The target is an ATPase from a Desulfobacteraceae bacterium, possibly a single domain of it. Its site is a largely helical surface, faced here by a three-helix minibinder of 91 residues.

Target: MYVQQFLYFLWDEPEISPETLNKIEFKILQRHYHEFLNLWESLTANQKKTLKLIVSTDGKEIFYANAIQSVDLKSGSQITRALEVLIKKDVVYKNKNYQIQDIMFKKWIQTLL

Starting binder: SKAEEDRELLQLIFETVQTLKDFYADVDAFLQGGSVSKDDVRDSYRAFVTTANKFKRLFKKIYGSSDEKPFYKLDALMKKQKQRYDAAMAQ

Predicted complex (target, then binder):
């Protein structure tokens, strides 16, 4: 579990600072790198583009024409179809906005942008 | 539900990380004579304490107190930040 991993890495740090907090996040990302890569490579191009859009906009207004064009999608129906699969896979959920279920996977995707 | 509680716990730990980073930045800017006031430092300190305490309470609710070692380190961190805060306020 990520919270327990974070606390155990925090325990090992002699001094806590913004830099050491970033280092802890990086260690968690590296421990899960292959899991995230395997998940990412299981997705279609449109599913990957939809996730990038959710990450870059924080899930806001993803159906606007400029948002669709920003990730090289052609229509909102491509986003809708991608979301249906991503929600079924438990990668995305809808609260007020569409969000990525796994916060560390979201951070991992951010490293690709 | 369990899924909602797990998401909330993960959000609280990263919120706590962010409030701690903000507090560090405010203290640094204040001590260097920047545009940050004592009120700004107090606000970011209170935000850190608030998020850290919410995290501790939710973590105990979900997992109980069967593993106190993570809380010992978090409590030490909070004590260290109080010392940093008191030093800044004494300026």
């Amino acid at each position: 579990m990520y919270v327990q991993q974070f606390l155990y890495f925090l325990w090992d740090e002699p001094e806590i600072s913004p830099e050491t907090l970033n280092k802890i996040e990086f260690k968690i990302l590296q421990r899960h790198y292959h899991e995230f890569l395997n998940l990412w490579e299981s997705l279609t191009a449109n599913q990957k583009k939809t996730l990038k859009l959710i990450v870059s906009t924080d899930g806001k207004e993803i159906f606007y024409a400029n948002a669709i064009q920003s990730v090289d999608l052609k229509s909102g129906s491509q986003i809708t179809r991608a979301l249906e699969v991503l929600i079924k896979k438990d990668v995305v959920y809808k609260n007020k906005n569409y969000q990525i279920q796994d916060i560390m996977f979201k951070k991992w995707i951010q490293t690709l942008l | 539900s369990k899924a909602e509680e797990d998401r909330e716990l993960l959000q609280l730990i990263f919120e706590t990380v962010q409030t701690l980073k903000d507090f560090y930045a405010d203290v640094d800017a204040f001590l260097q004579g920047g545009s940050v006031s004592k009120d700004d430092v107090r606000d970011s300190y209170r935000a850190f304490v608030t998020t850290a305490n919410k995290f501790k309470r939710l973590f105990k609710k979900i997992y109980g107190s069967s593993d106190e070692k993570p809380f010992y380190k978090l409590d030490a961190l909070m004590k260290k930040q109080k010392q940093r805060y008191d030093a800044a306020m004494a300026q």

The site includes hydrophobic target residues such as V3, F6, L7, W11 and L21, with polar ones such as N22 and Q101 nearby. All structures and outcomes here are computed predictions, untested by experiment. Each variant is built on the running best and compared with it, and every substitution is in the binder.

## Variant 1: position 59

Q: F59, in helix 2, packs against target V3 and L7. What does F59→Y do?

A: Predicted binding is improved, and this becomes the running best. Y59 keeps both partners, while binder R7 gains packing with target Q101 and binder Q11 with target I103. The added hydroxyl has no clear role yet, so the gain may reflect a small adjustment across the interface.

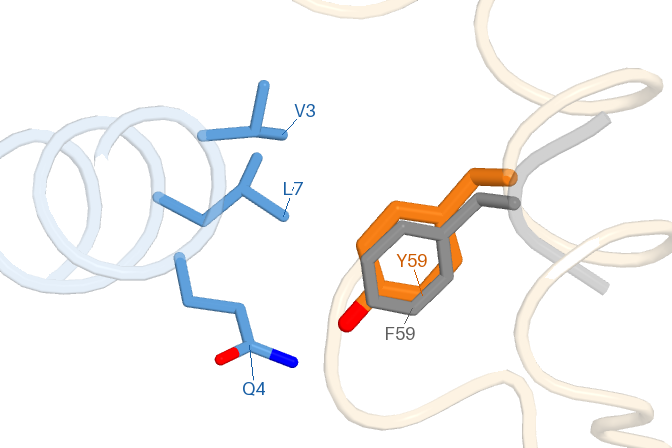
F59→Y beside target V3, Q4 and L7, with the old side chain gray, the new one orange and target residues blue. Here and below, any dashes link polar atoms that lie close in one sampled model; the text counts only contacts that most of the models share.

## Variant 2: positions 55 and 72

Q: F55 in helix 2 also rests on target V3 and L7, and Y72 in helix 3 meets target W11. How does F55→Q + Y72→W fare?

A: It scores far below the running best, with no reliable placement on the target. A polar glutamine may suit this hydrophobic patch poorly, or the larger tryptophan may not fit.

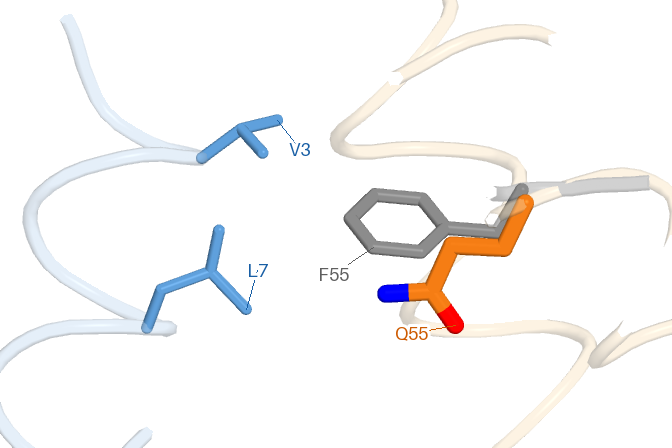
F55→Q near target V3 and L7, overlaid on the earlier design's pose.

## Variant 3: positions 9 and 24

Q: In helix 1, L9 touches target V3, while Y24 lies against target P18 and hydrogen-bonds to the backbone of target I16. What about L9→R + Y24→R?

A: The pair is predicted to be severely damaging, and the complex becomes uncertain. Both substitutions bring charge to nonpolar contacts, so either could be responsible.

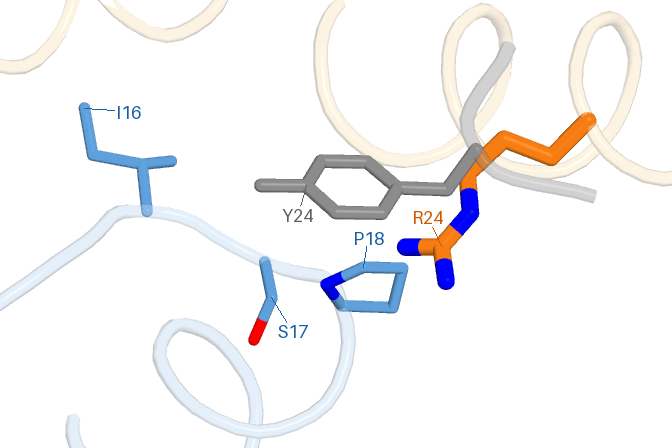
Y24→R beside target I16, S17 and P18.

## Variant 4: position 21

Q: K21, in helix 1, packs against target P18 and hydrogen-bonds to target N22. What follows from K21→E?

A: Predicted binding is greatly reduced, and no dependable pose emerges. Lysine offers a long hydrocarbon stem tipped with a hydrogen-bond donor. Glutamate is shorter, oppositely charged and unable to donate, so it probably cannot fill the same role.

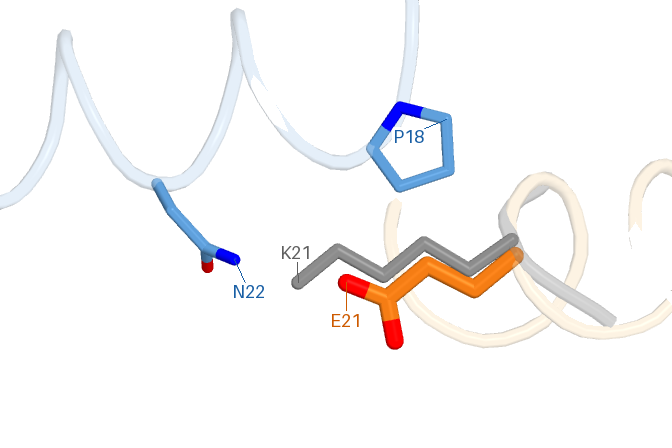
K21→E with target P18 and N22.

## Variant 5: position 7

Q: R7, early in helix 1, both packs against and hydrogen-bonds to target Y93 and Q101. How does R7→L compare?

A: It scores far below the running best and cannot be placed with confidence. Leucine's side chain forms no hydrogen bonds, and in this sequence background nothing appears to make up for their loss.

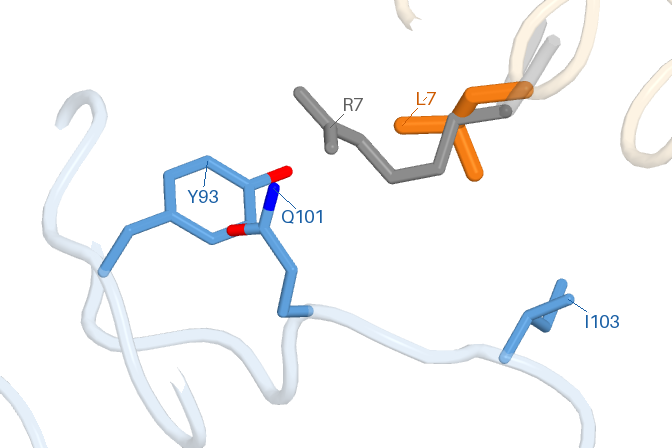
R7→L among target Y93, Q101 and I103.

## Variant 6: positions 14 and 59

Q: F14, in helix 1, sits against target E25, M104 and K107, and Y59 covers target V3 and L7. What comes of F14→W + Y59→F?

A: Predicted binding is sharply reduced, leaving the pose unresolved. Since F59 merely restores the starting residue, suspicion falls on W14, whose double ring may crowd its neighbors.

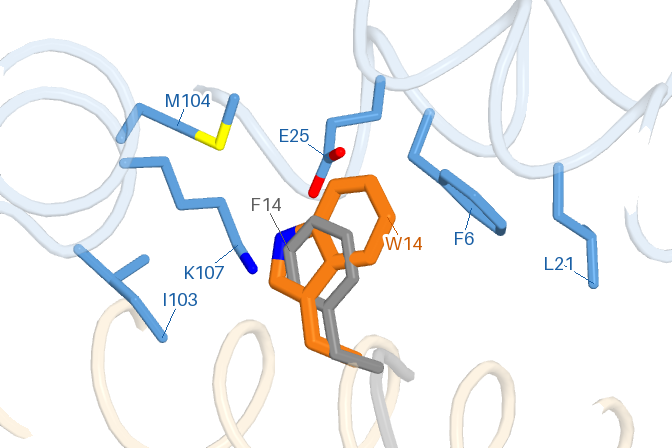
F14→W amid target F6, L21, E25, I103, M104 and K107.

## Variant 7: position 63

Q: Y63, in helix 2, only grazes target M1 and Q4. What is the effect of Y63→H?

A: It is predicted to be tolerated, scoring about level with the running best, and is not kept. H63 just brushes target Q4. Such a peripheral contact probably contributes little with either ring.

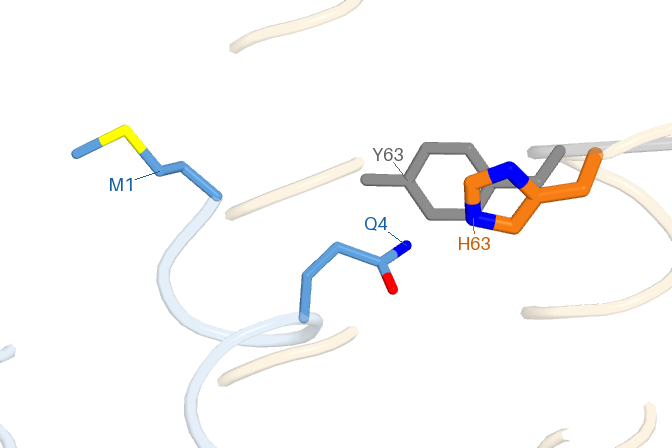
Y63→H near target M1 and Q4.

## Variant 8: positions 7 and 24

Q: R7 engages target Y93 and Q101, and Y24 engages target I16 and P18. Where does R7→N + Y24→V land?

A: Below the running best. N7 hydrogen-bonds to the backbone of target Q101, but V24 makes no lasting contact. Binder L10 also loses target V3, and binder V17 loses target F6. Shortening side chains toward both ends of helix 1 may loosen its fit.

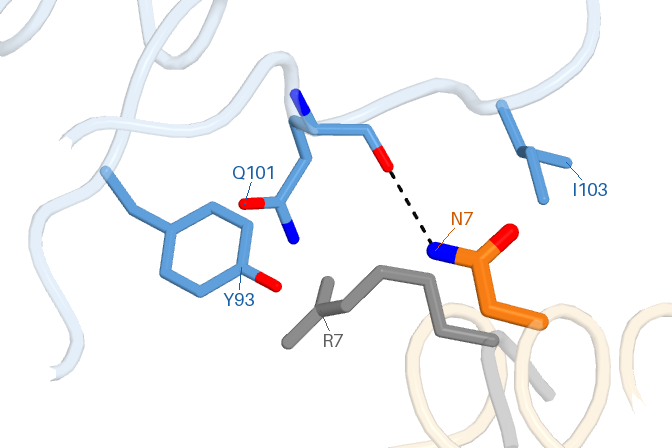
R7→N with target Y93, Q101 and I103.

## Variant 9: positions 13 and 77

Q: I13 in helix 1 contacts target F6, and L77 in helix 3 contacts target I16. What happens with I13→E + L77→V?

A: Predicted binding is essentially unchanged, and the running best stands. The pose shifts, however. E13 packs along target Q4, Q5 and F6 and hydrogen-bonds to the backbone of the latter two, while V77 still reaches target I16. Binder R7 trades its packing on target Y93 and its contacts with Q101 for salt bridges to target E35 and D102. The new polar contacts seem to offset those lost.

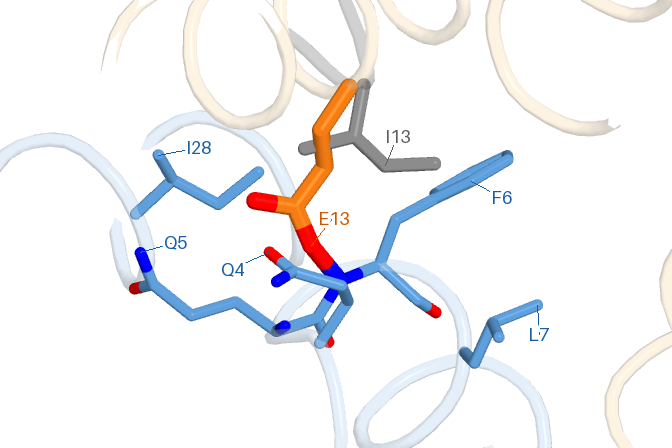
I13→E near target Q4, Q5, F6, L7 and I28, with the old binder overlaid on the new pose.

## Variant 10: positions 21 and 24

Q: K21 and Y24 share target P18, and hydrogen-bond to target N22 and the I16 backbone respectively. How does K21→E + Y24→F do?

A: It is predicted to be very damaging, with no trustworthy pose. K21→E does this alone, so we learn little about removing the tyrosine hydroxyl.

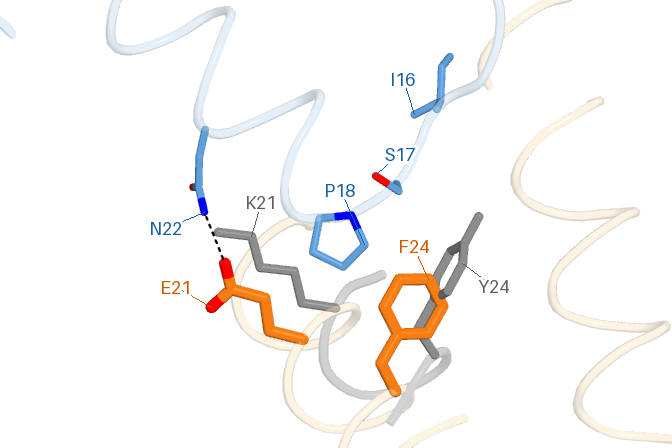
K21→E + Y24→F beside target I16, S17, P18 and N22.

## Variant 11: positions 14 and 20

Q: Along helix 1, F14 meets target E25, M104 and K107, and L20 meets target L21. What does F14→L + L20→V bring?

A: The pair is predicted to be advantageous and becomes the running best. L14 retains only target K107, and V20 scarcely reaches target L21. Binder R7 rearranges, now hydrogen-bonding to target Q99 and the backbone of I100 and Q101. Smaller hydrophobic side chains may let the helix settle better, though neither substitution can be credited alone.

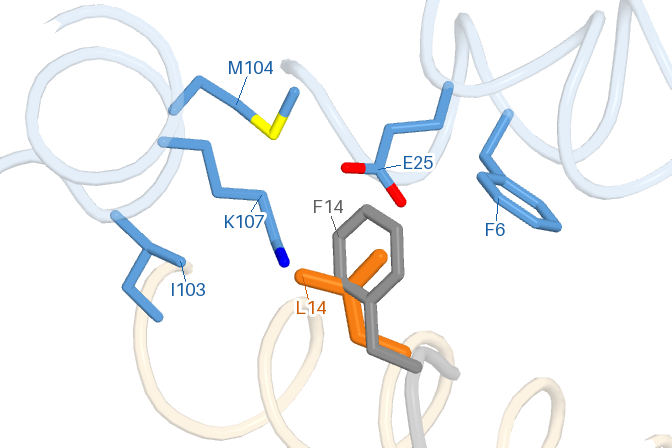
F14→L among target F6, E25, I103, M104 and K107.

## Variant 12: positions 21 and 70

Q: K21 contacts target P18 and N22, while P70 in helix 3 makes a backbone hydrogen bond with target W11. What about K21→N + P70→I?

A: This variant scores far below the running best. N21 keeps the bond to target N22 but loses P18, and I70 packs against target L7. Binder R7 loses its bonds to target Q99, I100 and Q101, suggesting a disturbance that travels along the interface.

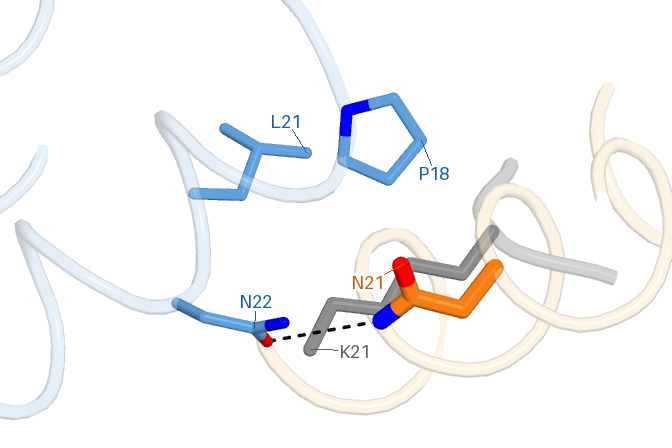
K21→N with target P18, L21 and N22.

## Variant 13: positions 24 and 73

Q: Y24 lies on target S17 and P18 and bonds to the I16 backbone. K73, in helix 3, lies on target L10 and W11 and bonds to the E13 backbone. How does Y24→L + K73→H fare?

A: Predicted binding is heavily reduced, and the binder's position is uncertain. Both replacements are shorter, so reach toward the target's loop may be lost on either side.

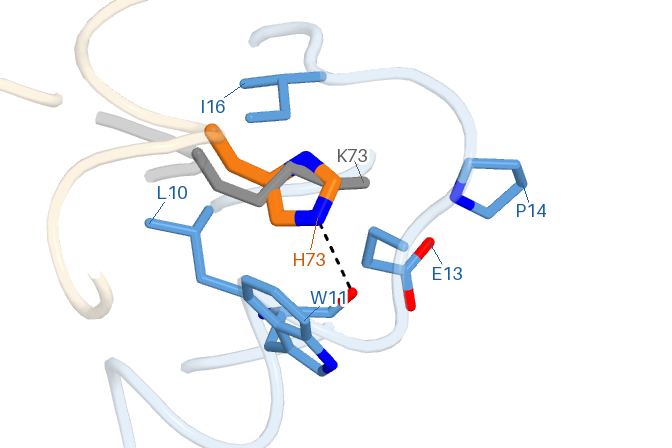
K73→H beside target L10, W11, E13, P14 and I16.

## Variant 14: position 67

Q: D67 sits in a binder loop, without a consistent target contact. What does D67→F do?

A: It scores below the running best. F67 finds no steady partner either, and binder R7 loses its bond to target Q99. Local contacts do not explain the drop; an exposed aromatic ring may simply suit the loop less than aspartate.

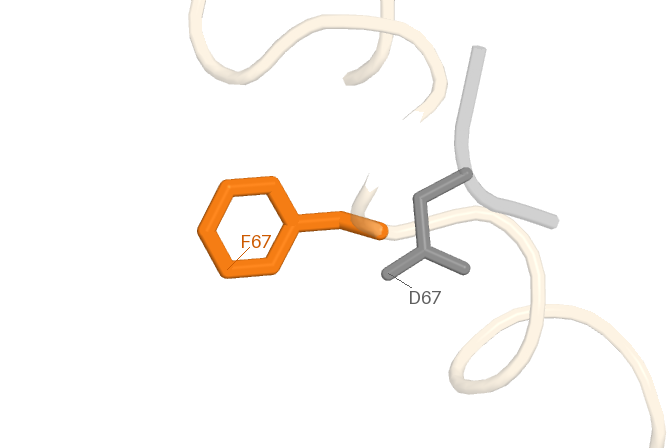
D67→F, with no target residue close enough to draw.

## Variant 15: position 21

Q: K21 rests on target P18 and bonds to target N22. What is the result of K21→N by itself?

A: It is predicted to be strongly damaging. This time N21 keeps target P18 and loses N22, the reverse of variant 12. Asparagine appears too short to serve both partners as lysine does, and the lost positive charge may also matter.

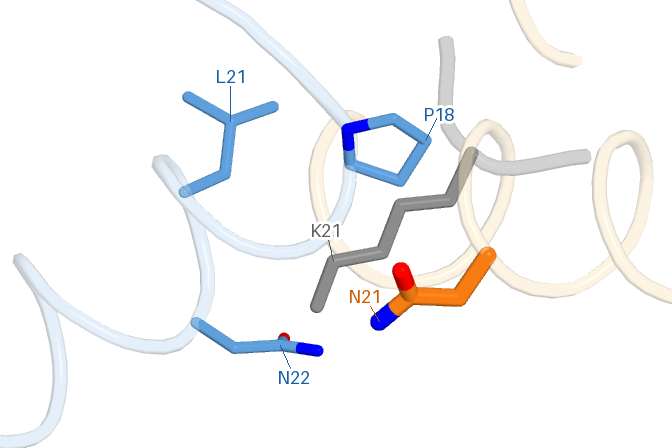
K21→N alone, near target P18, L21 and N22.

## Variant 16: positions 10 and 24

Q: L10, in helix 1, nestles against target Y2, I103 and M104, while Y24 contacts target I16, S17 and P18. Where does L10→Q + Y24→M rank?

A: Far below the running best. Q10 touches target Y2 and V3 but leaves I103 and M104. M24 keeps the packing without the bond to target I16, and binder R7 loses its bonds to target Q99, I100 and Q101. A polar amide in a hydrophobic cluster is a plausible cause, though it is not isolated here.

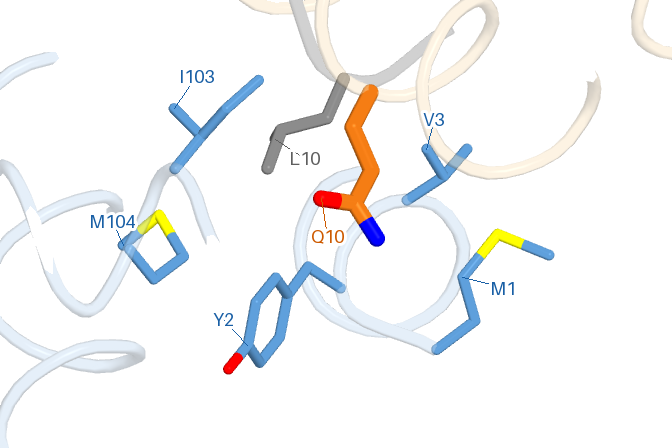
L10→Q among target M1, Y2, V3, I103 and M104.

## Variant 17: positions 7 and 59

Q: R7 hydrogen-bonds to target Y93, Q99 and the backbone of I100 and Q101, and packs against Y93 and I103. Y59 covers target V3 and L7 and now bonds to Q4. What comes of R7→L + Y59→I?

A: Predicted binding is improved, making this the running best. Binder L7 packs against target Y2 and D102, and I59 keeps target L7. Binder D6 gains packing with target M1 and Y2 and a bond to the Y2 backbone, while binder Y24 loses its bond to target I16. R7→L is damaging in variant 5, so context evidently matters: I59, with the earlier L14 and V20, may permit a closer fit at the target's N-terminus.

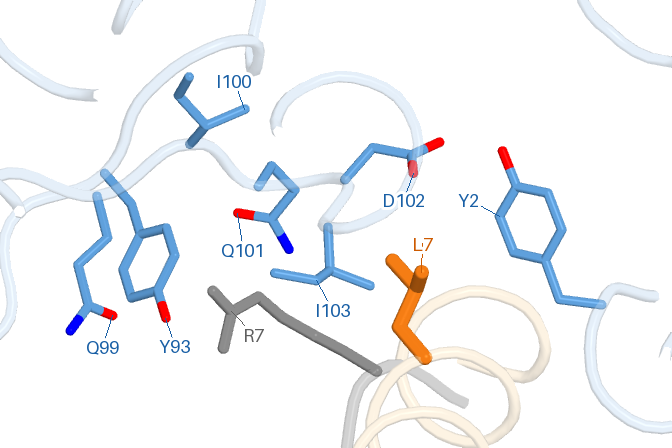
R7→L with target Y2, Y93, Q99, I100, Q101, D102 and I103.

## What the predictions favor

The overall best is variant 17, which carries R7→L + F14→L + L20→V + F59→I relative to the start. It scores far above the starting binder, and its interface is predicted with confidence.

Final binder: SKAEEDLELLQLILETVQTVKDFYADVDAFLQGGSVSKDDVRDSYRAFVTTANKFKRLIKKIYGSSDEKPFYKLDALMKKQKQRYDAAMAQ

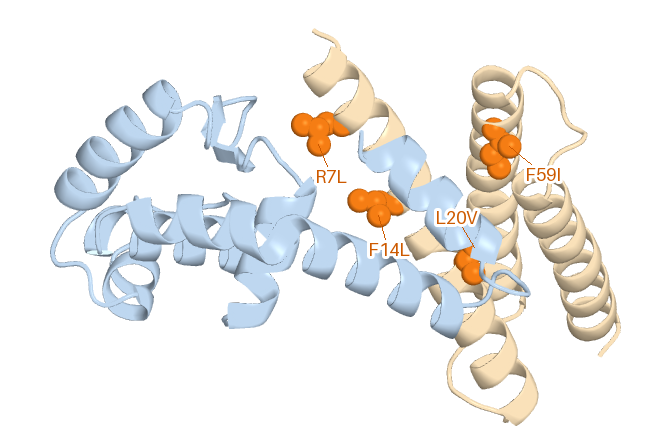
The final complex, with the target pale blue, the binder pale orange and side chains differing from the start as orange spheres.

The predictions favor a hydrophobic face of moderate bulk on helix 1: binder L10, I13, L14, V17 and V20 cover target Y2, V3, F6, L21, I103 and M104. Binder F55 and I59 enclose target L7, while helix 3 meets target W11 and I16, with binder K73 bonding to the target backbone.

The clearest requirement is a long, hydrogen-bond-donating lysine at binder position 21, spanning target P18 and N22. Y24 is worth keeping too, although it is never changed alone. Position 7 can use arginine for hydrogen bonds or, in the final background, leucine for packing, alongside binder D6 bonding to the target's N-terminal backbone. Position 63 looks permissive.

The predictions disfavor glutamate or asparagine at binder position 21 and phenylalanine at 67. On the weaker evidence of paired substitutions, they also argue against tryptophan at 14 and glutamine at 10 or 55.